Designing a minibinder against a UspA domain protein

The target was a UspA domain-containing protein from Bacteroidota: MKILLATDGSVHSKVAVEEVANRPFPVNTKVHIVSVYERMSLINALGPMGVSHEYSAEIDHNAFKAAEKITINAAKILHAKNPTLIVTTMVIEGSPKSAILKEAETFSADLIVVGSSGHGALEGFLLGSVSQAVALHAKCSVEIVRK

The starting design was a minibinder of 94 residues: HKKYKILLDISKIVKTDRLTVAVLRVEIDEKGVEWPRQKNTFSGNLETVLETMKVLLPKNLYEQVKPIAEKADKNFNESEDDKSTFKKQFDYNP

Modelled complex:
Amino acid sequence: MKILLATDGSVHSKVAVEEVANRPFPVNTKVHIVSVYERMSLINALGPMGVSHEYSAEIDHNAFKAAEKITINAAKILHAKNPTLIVTTMVIEGSPKSAILKEAETFSADLIVVGSSGHGALEGFLLGSVSQAVALHAKCSVEIVRK
Amino acid sequence: HKKYKILLDISKIVKTDRLTVAVLRVEIDEKGVEWPRQKNTFSGNLETVLETMKVLLPKNLYEQVKPIAEKADKNFNESEDDKSTFKKQFDYNP
């Protein structure tokens, strides 16, 4: 079985990581953990009046490293709870909606697992724009995990 | 005229046949500033990681990487007491 697990390190995405970690799956199930970060285009829109090119690159690099840490931590949780999972990780710059859908096709995922919302949501009852788009447009099964 | 490079990191845990591979794609802009864009990390025996790299890399780059990975795996088995790491950079244009 091939599972794409999308996580942005939010409370809701961490619940999704724990769900995959604790659920019984067939032996040798592959879990592809994906964290998508957006380019600092909003800071670049401030441009010469806001920040230097070198400072924008530093902010972007820190966003990349934060996303990398998110995937490493998720992989540790999965391995600790279910060592039979074959875990891969991916950090990619892009739009979360598009990147998750594209990577699910590239990975030939049987299931996409996402949290109900991301960093922008304060309550677990709101369905985030990423999870809505994934549920509507995915060519495979989608699981939206909430607490 | 953006340039790209691929950083390949292959490591092996001693007393296993398991390799860990990281492939980092870096965009280099016209000012020479590096922008990490994508990183894939995966593990397995030599055969498994080669098949994964074959899918991830352009064909001409995979053909360069394959003998390097095979040599690194052989060297890890022959000489290392602990964890061993091999790092290589490749330039590419899309």
């Amino acid at each position: 079985m091939k599972i794409l697990l999308a996580t942005d390190g939010s409370v809701h995405s961490k619940v999704a990581v724990e769900e995959v970690a604790n659920r019984p799956f067939p032996v040798n199930t592959k879990v592809h953990i994906v964290s998508v970060y957006e380019r600092m285009s909003l800071i670049n829109a401030l441009g010469p009046m806001g920040v230097s090119h070198e400072y924008s690159a530093e902010i972007d690099h820190n966003a990349f490293k934060a996303a990398e840490k998110i995937t490493i931590n998720a992989a540790k949780i999965l391995h600790a709870k279910n060592p039979t999972l074959i875990v891969t990780t991916m950090v990619i710059e892009g739009s979360p909606k598009s990147a998750i859908l594209k990577e699910a096709e590239t990975f030939s995922a049987d299931l996409i697992v996402v949290g109900s919302s991301g960093h922008g949501a304060l309550e677990g009852f709101l369905l985030g724009s990423v999870s809505q788009a994934v549920a509507l447009h995915a060519k495979c099964s989608v699981e939206i995990v909430r607490k | 005229h953006k340039k790209y490079k691929i950083l390949l990191d292959i490591s092996k845990i001693v007393k296993t046949d398991r390799l860990t591979v990281a492939v980092l794609r870096v965009e280099i802009d016209e000012k020479g500033v590096e922008w990490p864009r994508q990183k894939n990390t995966f593990s397995g025996n030599l055969e498994t990681v080669l098949e994964t790299m074959k899918v991830l890399l352009p064909k001409n780059l995979y053909e360069q990487v394959k003998p390097i990975a095979e040599k690194a795996d052989k060297n890890f088995n022959e000489s290392e007491d602990d964890k061993s790491t091999f790092k290589k950079q490749f330039d590419y244009n899309p």

The site combined a target strand with a neighbouring helical surface. The binder's third strand lay along that strand, with backbone hydrogen bonds from R37, K39 and T41 to target E93, V91 and T89, while V33, W35 and P36 covered the helical stretch from target H53 to F64. All structures and shifts in binding described here were computed, not measured.

Each round changed the reference, meaning the best design so far. Residues belong to the binder unless marked as the target's.

Round 1 tried F42->D, replacing a third-strand ring that rested on target T88. Binding dropped, per the model, and the starting design stayed the reference. The variant could not be placed reliably, but a charged aspartate was probably a poor substitute for a large nonpolar surface.

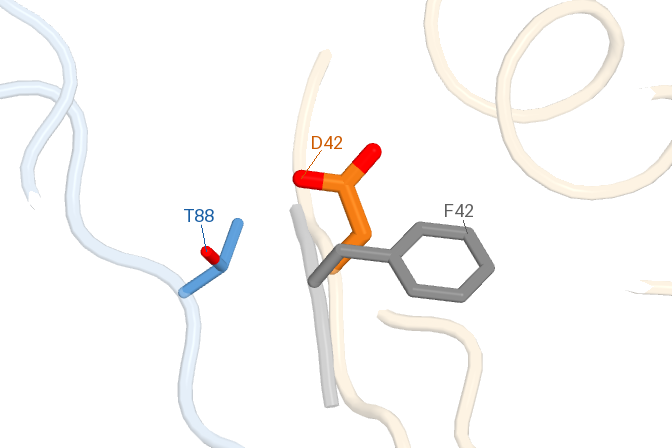
F42->D beside target T88, overlaid on the reference pose, with the old side chain gray, the new one orange and the target's residues blue. In every panel, a dashed line is a polar contact in that particular model; the text counts only contacts that most of the models share.

Round 2 combined W35->Y and S43->E on the same strand. W35 had covered target H53, S56, A57 and D60, while S43 had no lasting contact. Predicted affinity went up, and both changes entered the reference. The smaller Y35 kept target A57 and D60, E43 found no steady partner, and D29 and V33 let go of target H53. These contacts did not explain the gain or show which change caused it.

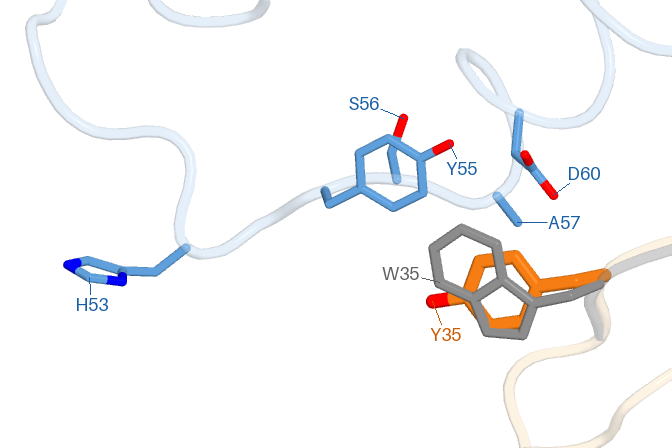
W35->Y with target H53, S56, A57 and D60.

Round 3 paired Y35->V with T41->L. Y35 lay against target A57 and D60, and T41 held target T89 through its backbone and a further hydrogen bond. The computed result was a large loss relative to the reference, with no dependable bound structure. Valine may have been too short to stand in for a ring, though the two changes were not separated.

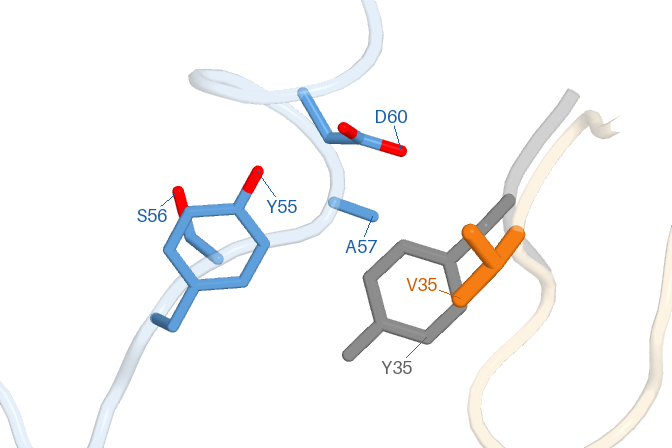
Y35->V overlaid on the reference pose, near target S56, A57 and D60.

Round 4 tried T41->V alone, exchanging a hydroxyl for a methyl on the residue bonded to target T89. Modelled binding rose sharply, and V41 was carried forward. Only the backbone bond remained there, and N40 left target M90, but D29 and V33 regained target H53 and E43 formed a hydrogen bond to target H79. Valine suits strands and may have helped this one settle along the site.

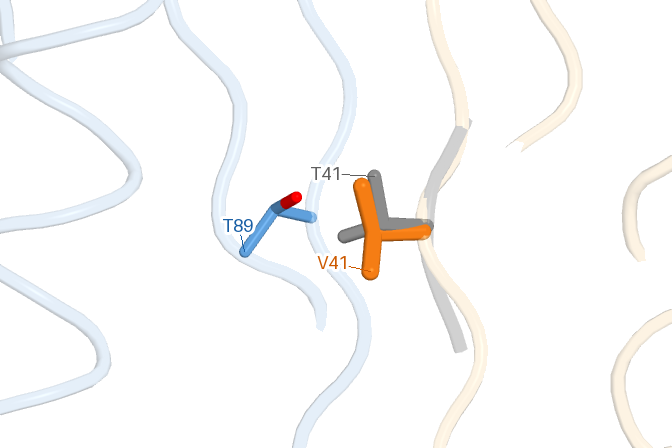
T41->V opposite target T89.

Round 5 made Q38->R in the third strand and T52->D in the first helix. Q38 had leaned on target I92, and T52 on target T88. Predicted affinity fell steeply, and neither change was kept. No trustworthy pose emerged to show which new charge was responsible.

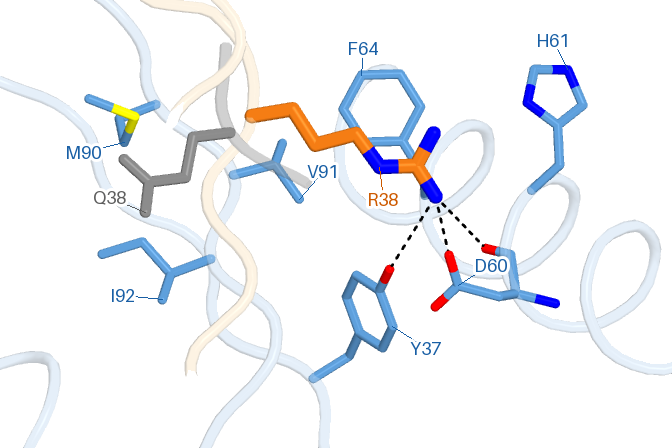
Q38->R among target Y37, F64, M90 and I92.

Round 6 combined A22->S, at a second-strand position with no regular target contact, with Q38->R beside target I92. The prediction was a heavy loss against the reference, again without a settled pose. Suspicion fell on the arginine shared with the previous round.

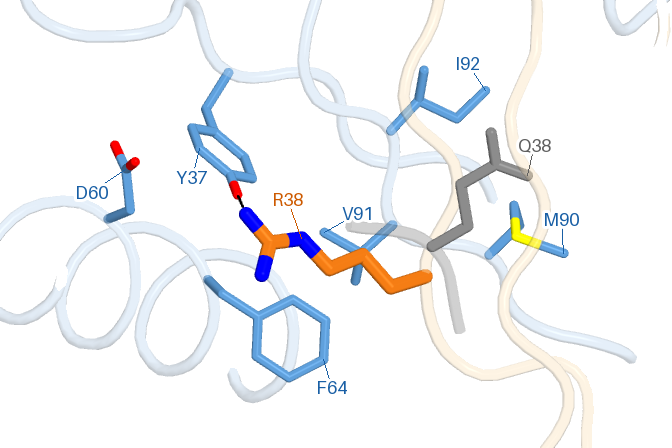
Q38->R with target D60, F64, V91 and I92.

Round 7 tried Q38->R by itself, replacing only the glutamine against target I92. Binding dropped sharply in the model, and the reference stood. Arginine alone was therefore enough for a large predicted loss. Its placement was uncertain, but a long, charged side chain plausibly fitted badly by the nonpolar target M90 and I92.

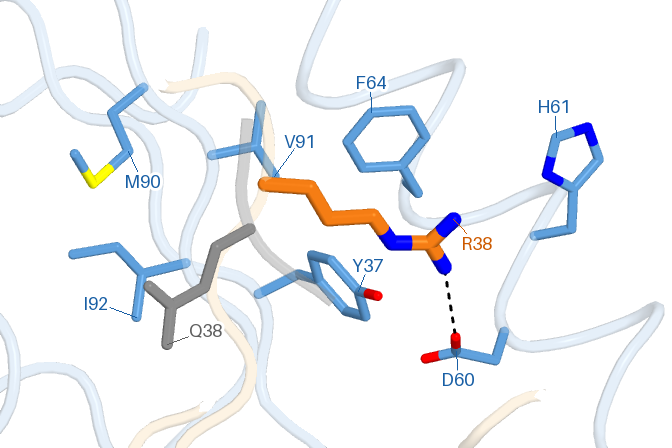
Q38->R near target M90, V91 and I92.

Round 8 made V33->E, where the third-strand valine touched target H53. Predicted affinity went far down, and the change was discarded. The model gave no reliable arrangement, though repulsion from the acidic target E54 and D60, or simply the cost of partly burying a charge, could account for the loss.

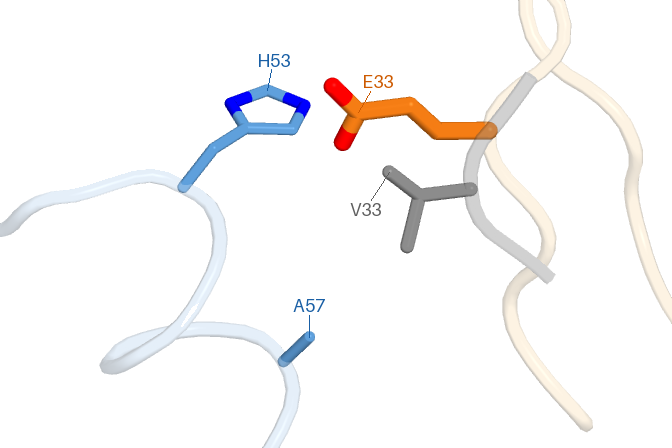
V33->E overlaid on the reference pose, with target H53 and A57.

Round 9 joined V41->T to T52->D. V41 had a backbone bond to target T89, and T52 sat against target T88. The computed result was a large gain over the reference, and both changes were adopted. T41 recovered its extra hydrogen bond, while D52 kept the contact with target T88 and added a salt bridge to target K30. This design differed from the round 2 reference only by T52->D, so the aspartate accounted for the advance over that design, probably through the new charge pair.

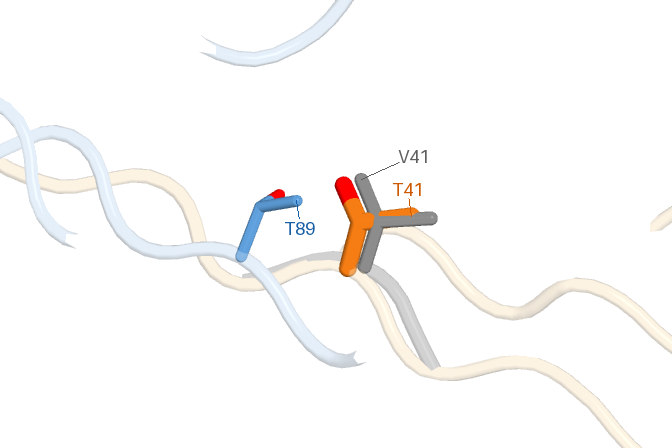
V41->T opposite target T89.

Round 10 tried K31->T and T41->L. The loop residue K31 both touched and hydrogen-bonded target H53, and T41 was bonded to target T89. Binding held steady, per the model, so the reference was unchanged. T31 only grazed the histidine, and L41 retained just the backbone bond. That bond had now survived with threonine, valine and leucine, suggesting that the hydroxyl at 41 was dispensable.

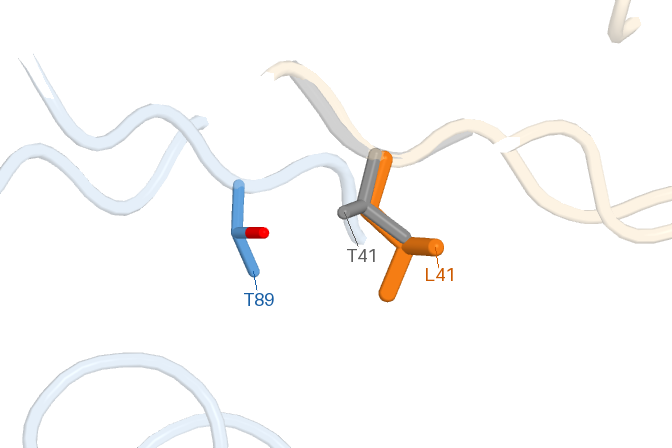
T41->L beside target T89.

Round 11 combined K31->F, at the contact with target H53, and L56->S. From the first helix, L56 had nestled among target H32, T88 and F107. Predicted affinity went down a long way, and the pair was dropped. F31 still lay on the histidine without a hydrogen bond, but S56 had no stable contact. E51 lost its salt bridge to target K30 and D52 left target T88, although V55 reached target T106. Removing a hydrophobic anchor probably shifted the helix, but K31->F may have contributed to the loss.

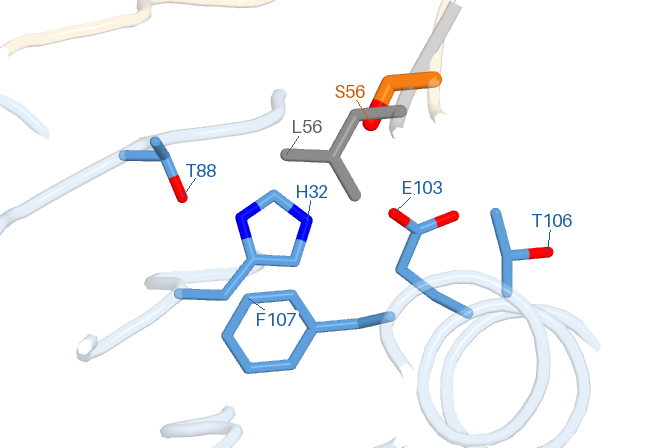
L56->S with target H32, T88, T106 and F107.

Round 12 brought together T41->L, opposite target T89, and E51->Y, at a first-helix glutamate that formed a salt bridge with target K30. The modelled result was a large loss relative to the reference, with no convincing pose. Since L41 had been tolerated in round 10, replacing the acid with a bulky ring was the likelier cause.

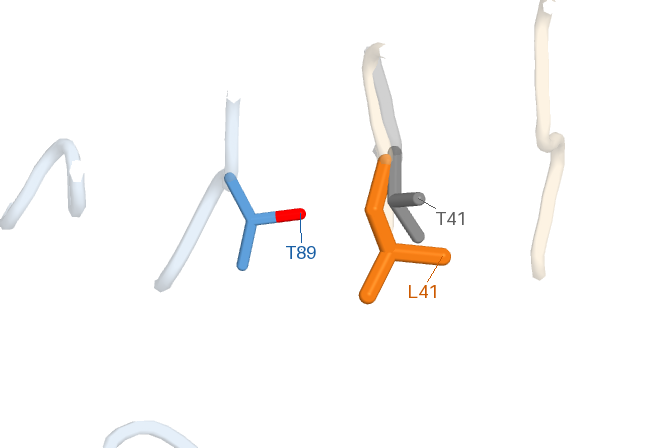
T41->L overlaid on the reference pose, beside target T89.

Round 13 tried V33->Q and E43->S. V33 rested on target H53, and E43 hydrogen-bonded target H79. Predicted binding stayed about level, and the reference remained. Q33 lay against target A57 instead, while S43 merely brushed target I86 and V87. Apparently position 33 could take a neutral polar residue, and the bond from E43 was not essential.

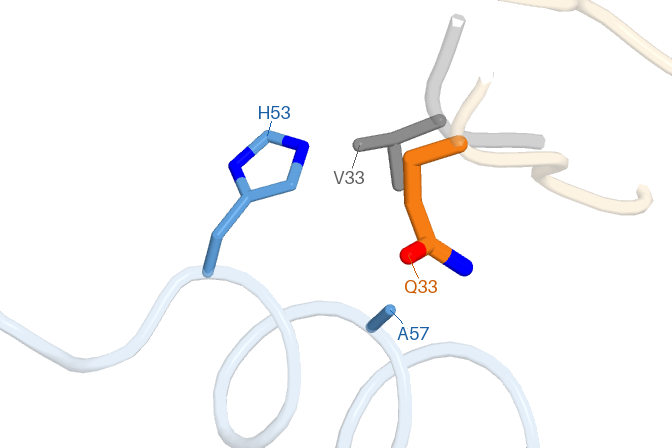
V33->Q with target H53 and A57.

Round 14 made L56->M and P58->S. L56 fitted against target H32, T88 and F107, whereas P58, in a loop, had no consistent contact. Predicted affinity fell greatly, and neither change survived. M56 kept target H32 and F107 but traded target T88 for T106, and D52 also lost target T88. The resemblance to round 11 suggested that leucine's branched shape helped seat the helix, although removing the proline could also have loosened the loop.

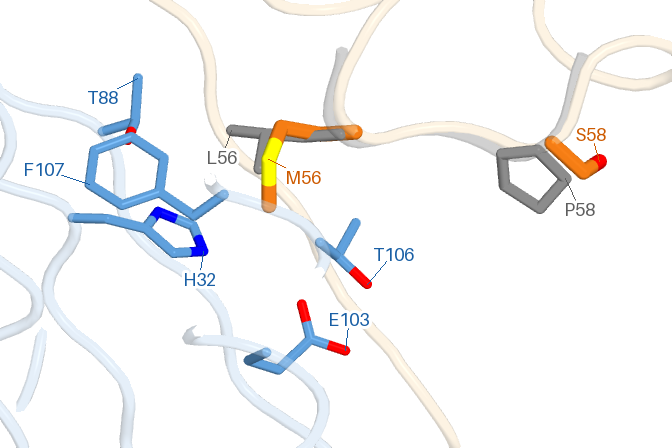
L56->M and P58->S, with target H32, T88, T106 and F107.

Round 15 paired V33->Q with Y35->W, replacing the valine on target H53 and the tyrosine on target A57 and D60. The computed result was parity with the reference, which was retained. Q33 touched target H53 and A57, W35 spread over target H53, S56, A57 and D60, and K2 no longer sat near the like charge of target R39. The broader coverage brought no evident benefit, and either ring seemed adequate at 35.

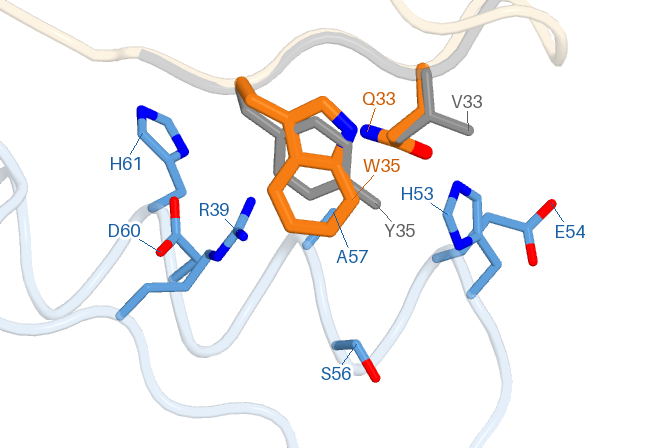
Y35->W and V33->Q against target H53, S56, A57 and D60.

Round 16 tried V33->K with E43->S, altering the contacts with target H53 and H79 respectively. Binding dropped, according to the model, and both changes were set aside. K33 only skimmed target H53, E54 and A57, S43 hardly reached target I86 and V87, and Y35 lost target D60. The variant differed from that of round 13 only at 33, which implicated lysine. With round 8, this suggested that the position favored neutral packing over a charge of either sign.

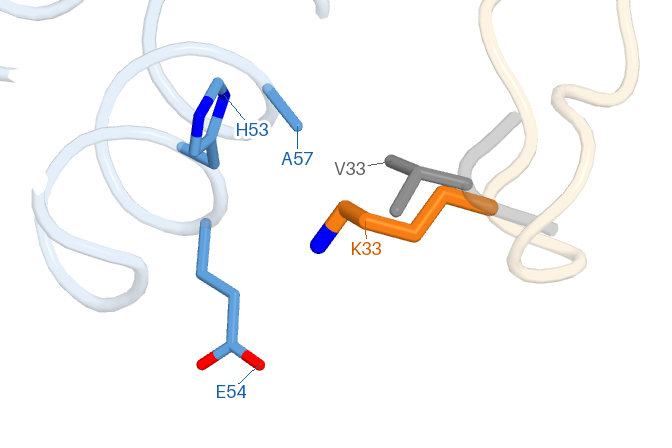
V33->K near target H53, E54 and A57.

Round 17 made Q38->I, where the glutamine now lay across target M90 and I92. Predicted affinity stayed about the same, and Q38 was retained. I38 contacted only target I92. A nonpolar side chain seemed as acceptable as an amide, consistent with arginine's trouble being its charge or length.

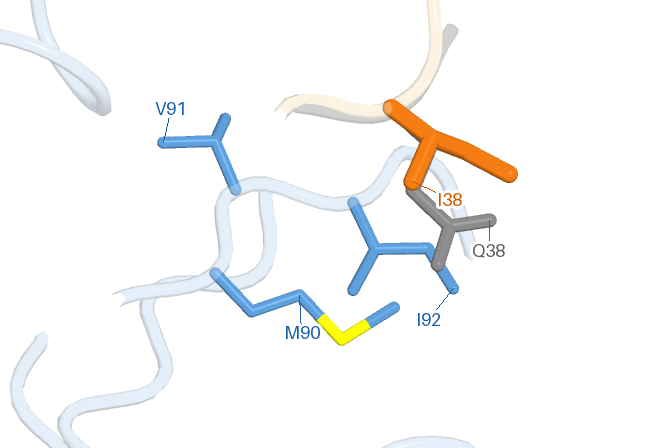
Q38->I beside target M90, V91 and I92.

Round 18 combined K31->Q, at the residue bonded to target H53, with K39->M. Besides its backbone bond to target V91, K39 lay along target F64 and formed a salt bridge with target E68. The prediction was a large loss against the reference, and the binder had no well-defined placement. Methionine can mimic lysine's nonpolar stem but not its charge, so the missing salt bridge was a plausible cause, particularly as position 31 had tolerated threonine. Neither change was tested alone.

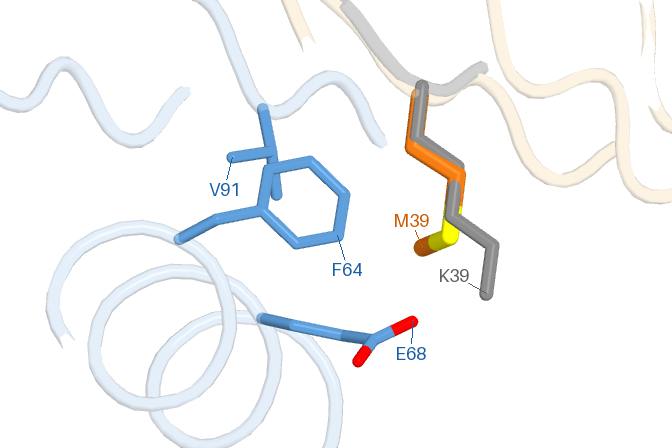
K39->M overlaid on the reference pose, with target F64, E68 and V91.

The best design overall was the reference from round 9, which carried W35->Y, S43->E and T52->D, with position 41 back at threonine. Its interface was confidently modelled, and it was predicted to bind far better than the start.

Its sequence was: HKKYKILLDISKIVKTDRLTVAVLRVEIDEKGVEYPRQKNTFEGNLETVLEDMKVLLPKNLYEQVKPIAEKADKNFNESEDDKSTFKKQFDYNP

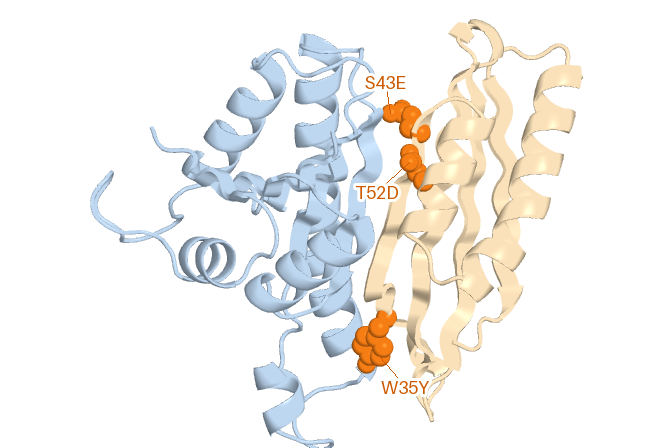
The final complex, with the target pale blue, the binder pale orange and the side chains that differ from the start shown as orange spheres.

For this target, the predictions favored a binder strand paired through the backbones of 37, 39 and 41 with target E93, V91 and T89. Along it, they favored an uncharged residue at 33, an aromatic ring at 35, glutamine or isoleucine at 38, and phenylalanine over aspartate at 42, with the basic R37 and K39 facing target D60 and E68. Positions 31, 41 and 43 appeared to allow more variety. On the binder's helix, the clearest predicted benefit came from aspartate at 52 near target K30, accompanied by an acid at 51 and a leucine at 56 against target H32, T88 and F107.

The predictions argued most directly against putting a charge at 33, arginine at 38 or aspartate at 42. Less certainly, because the evidence came from paired changes, they also argued against removing the ring at 35, breaking the salt bridges from 39 and 51, or replacing the leucine at 56.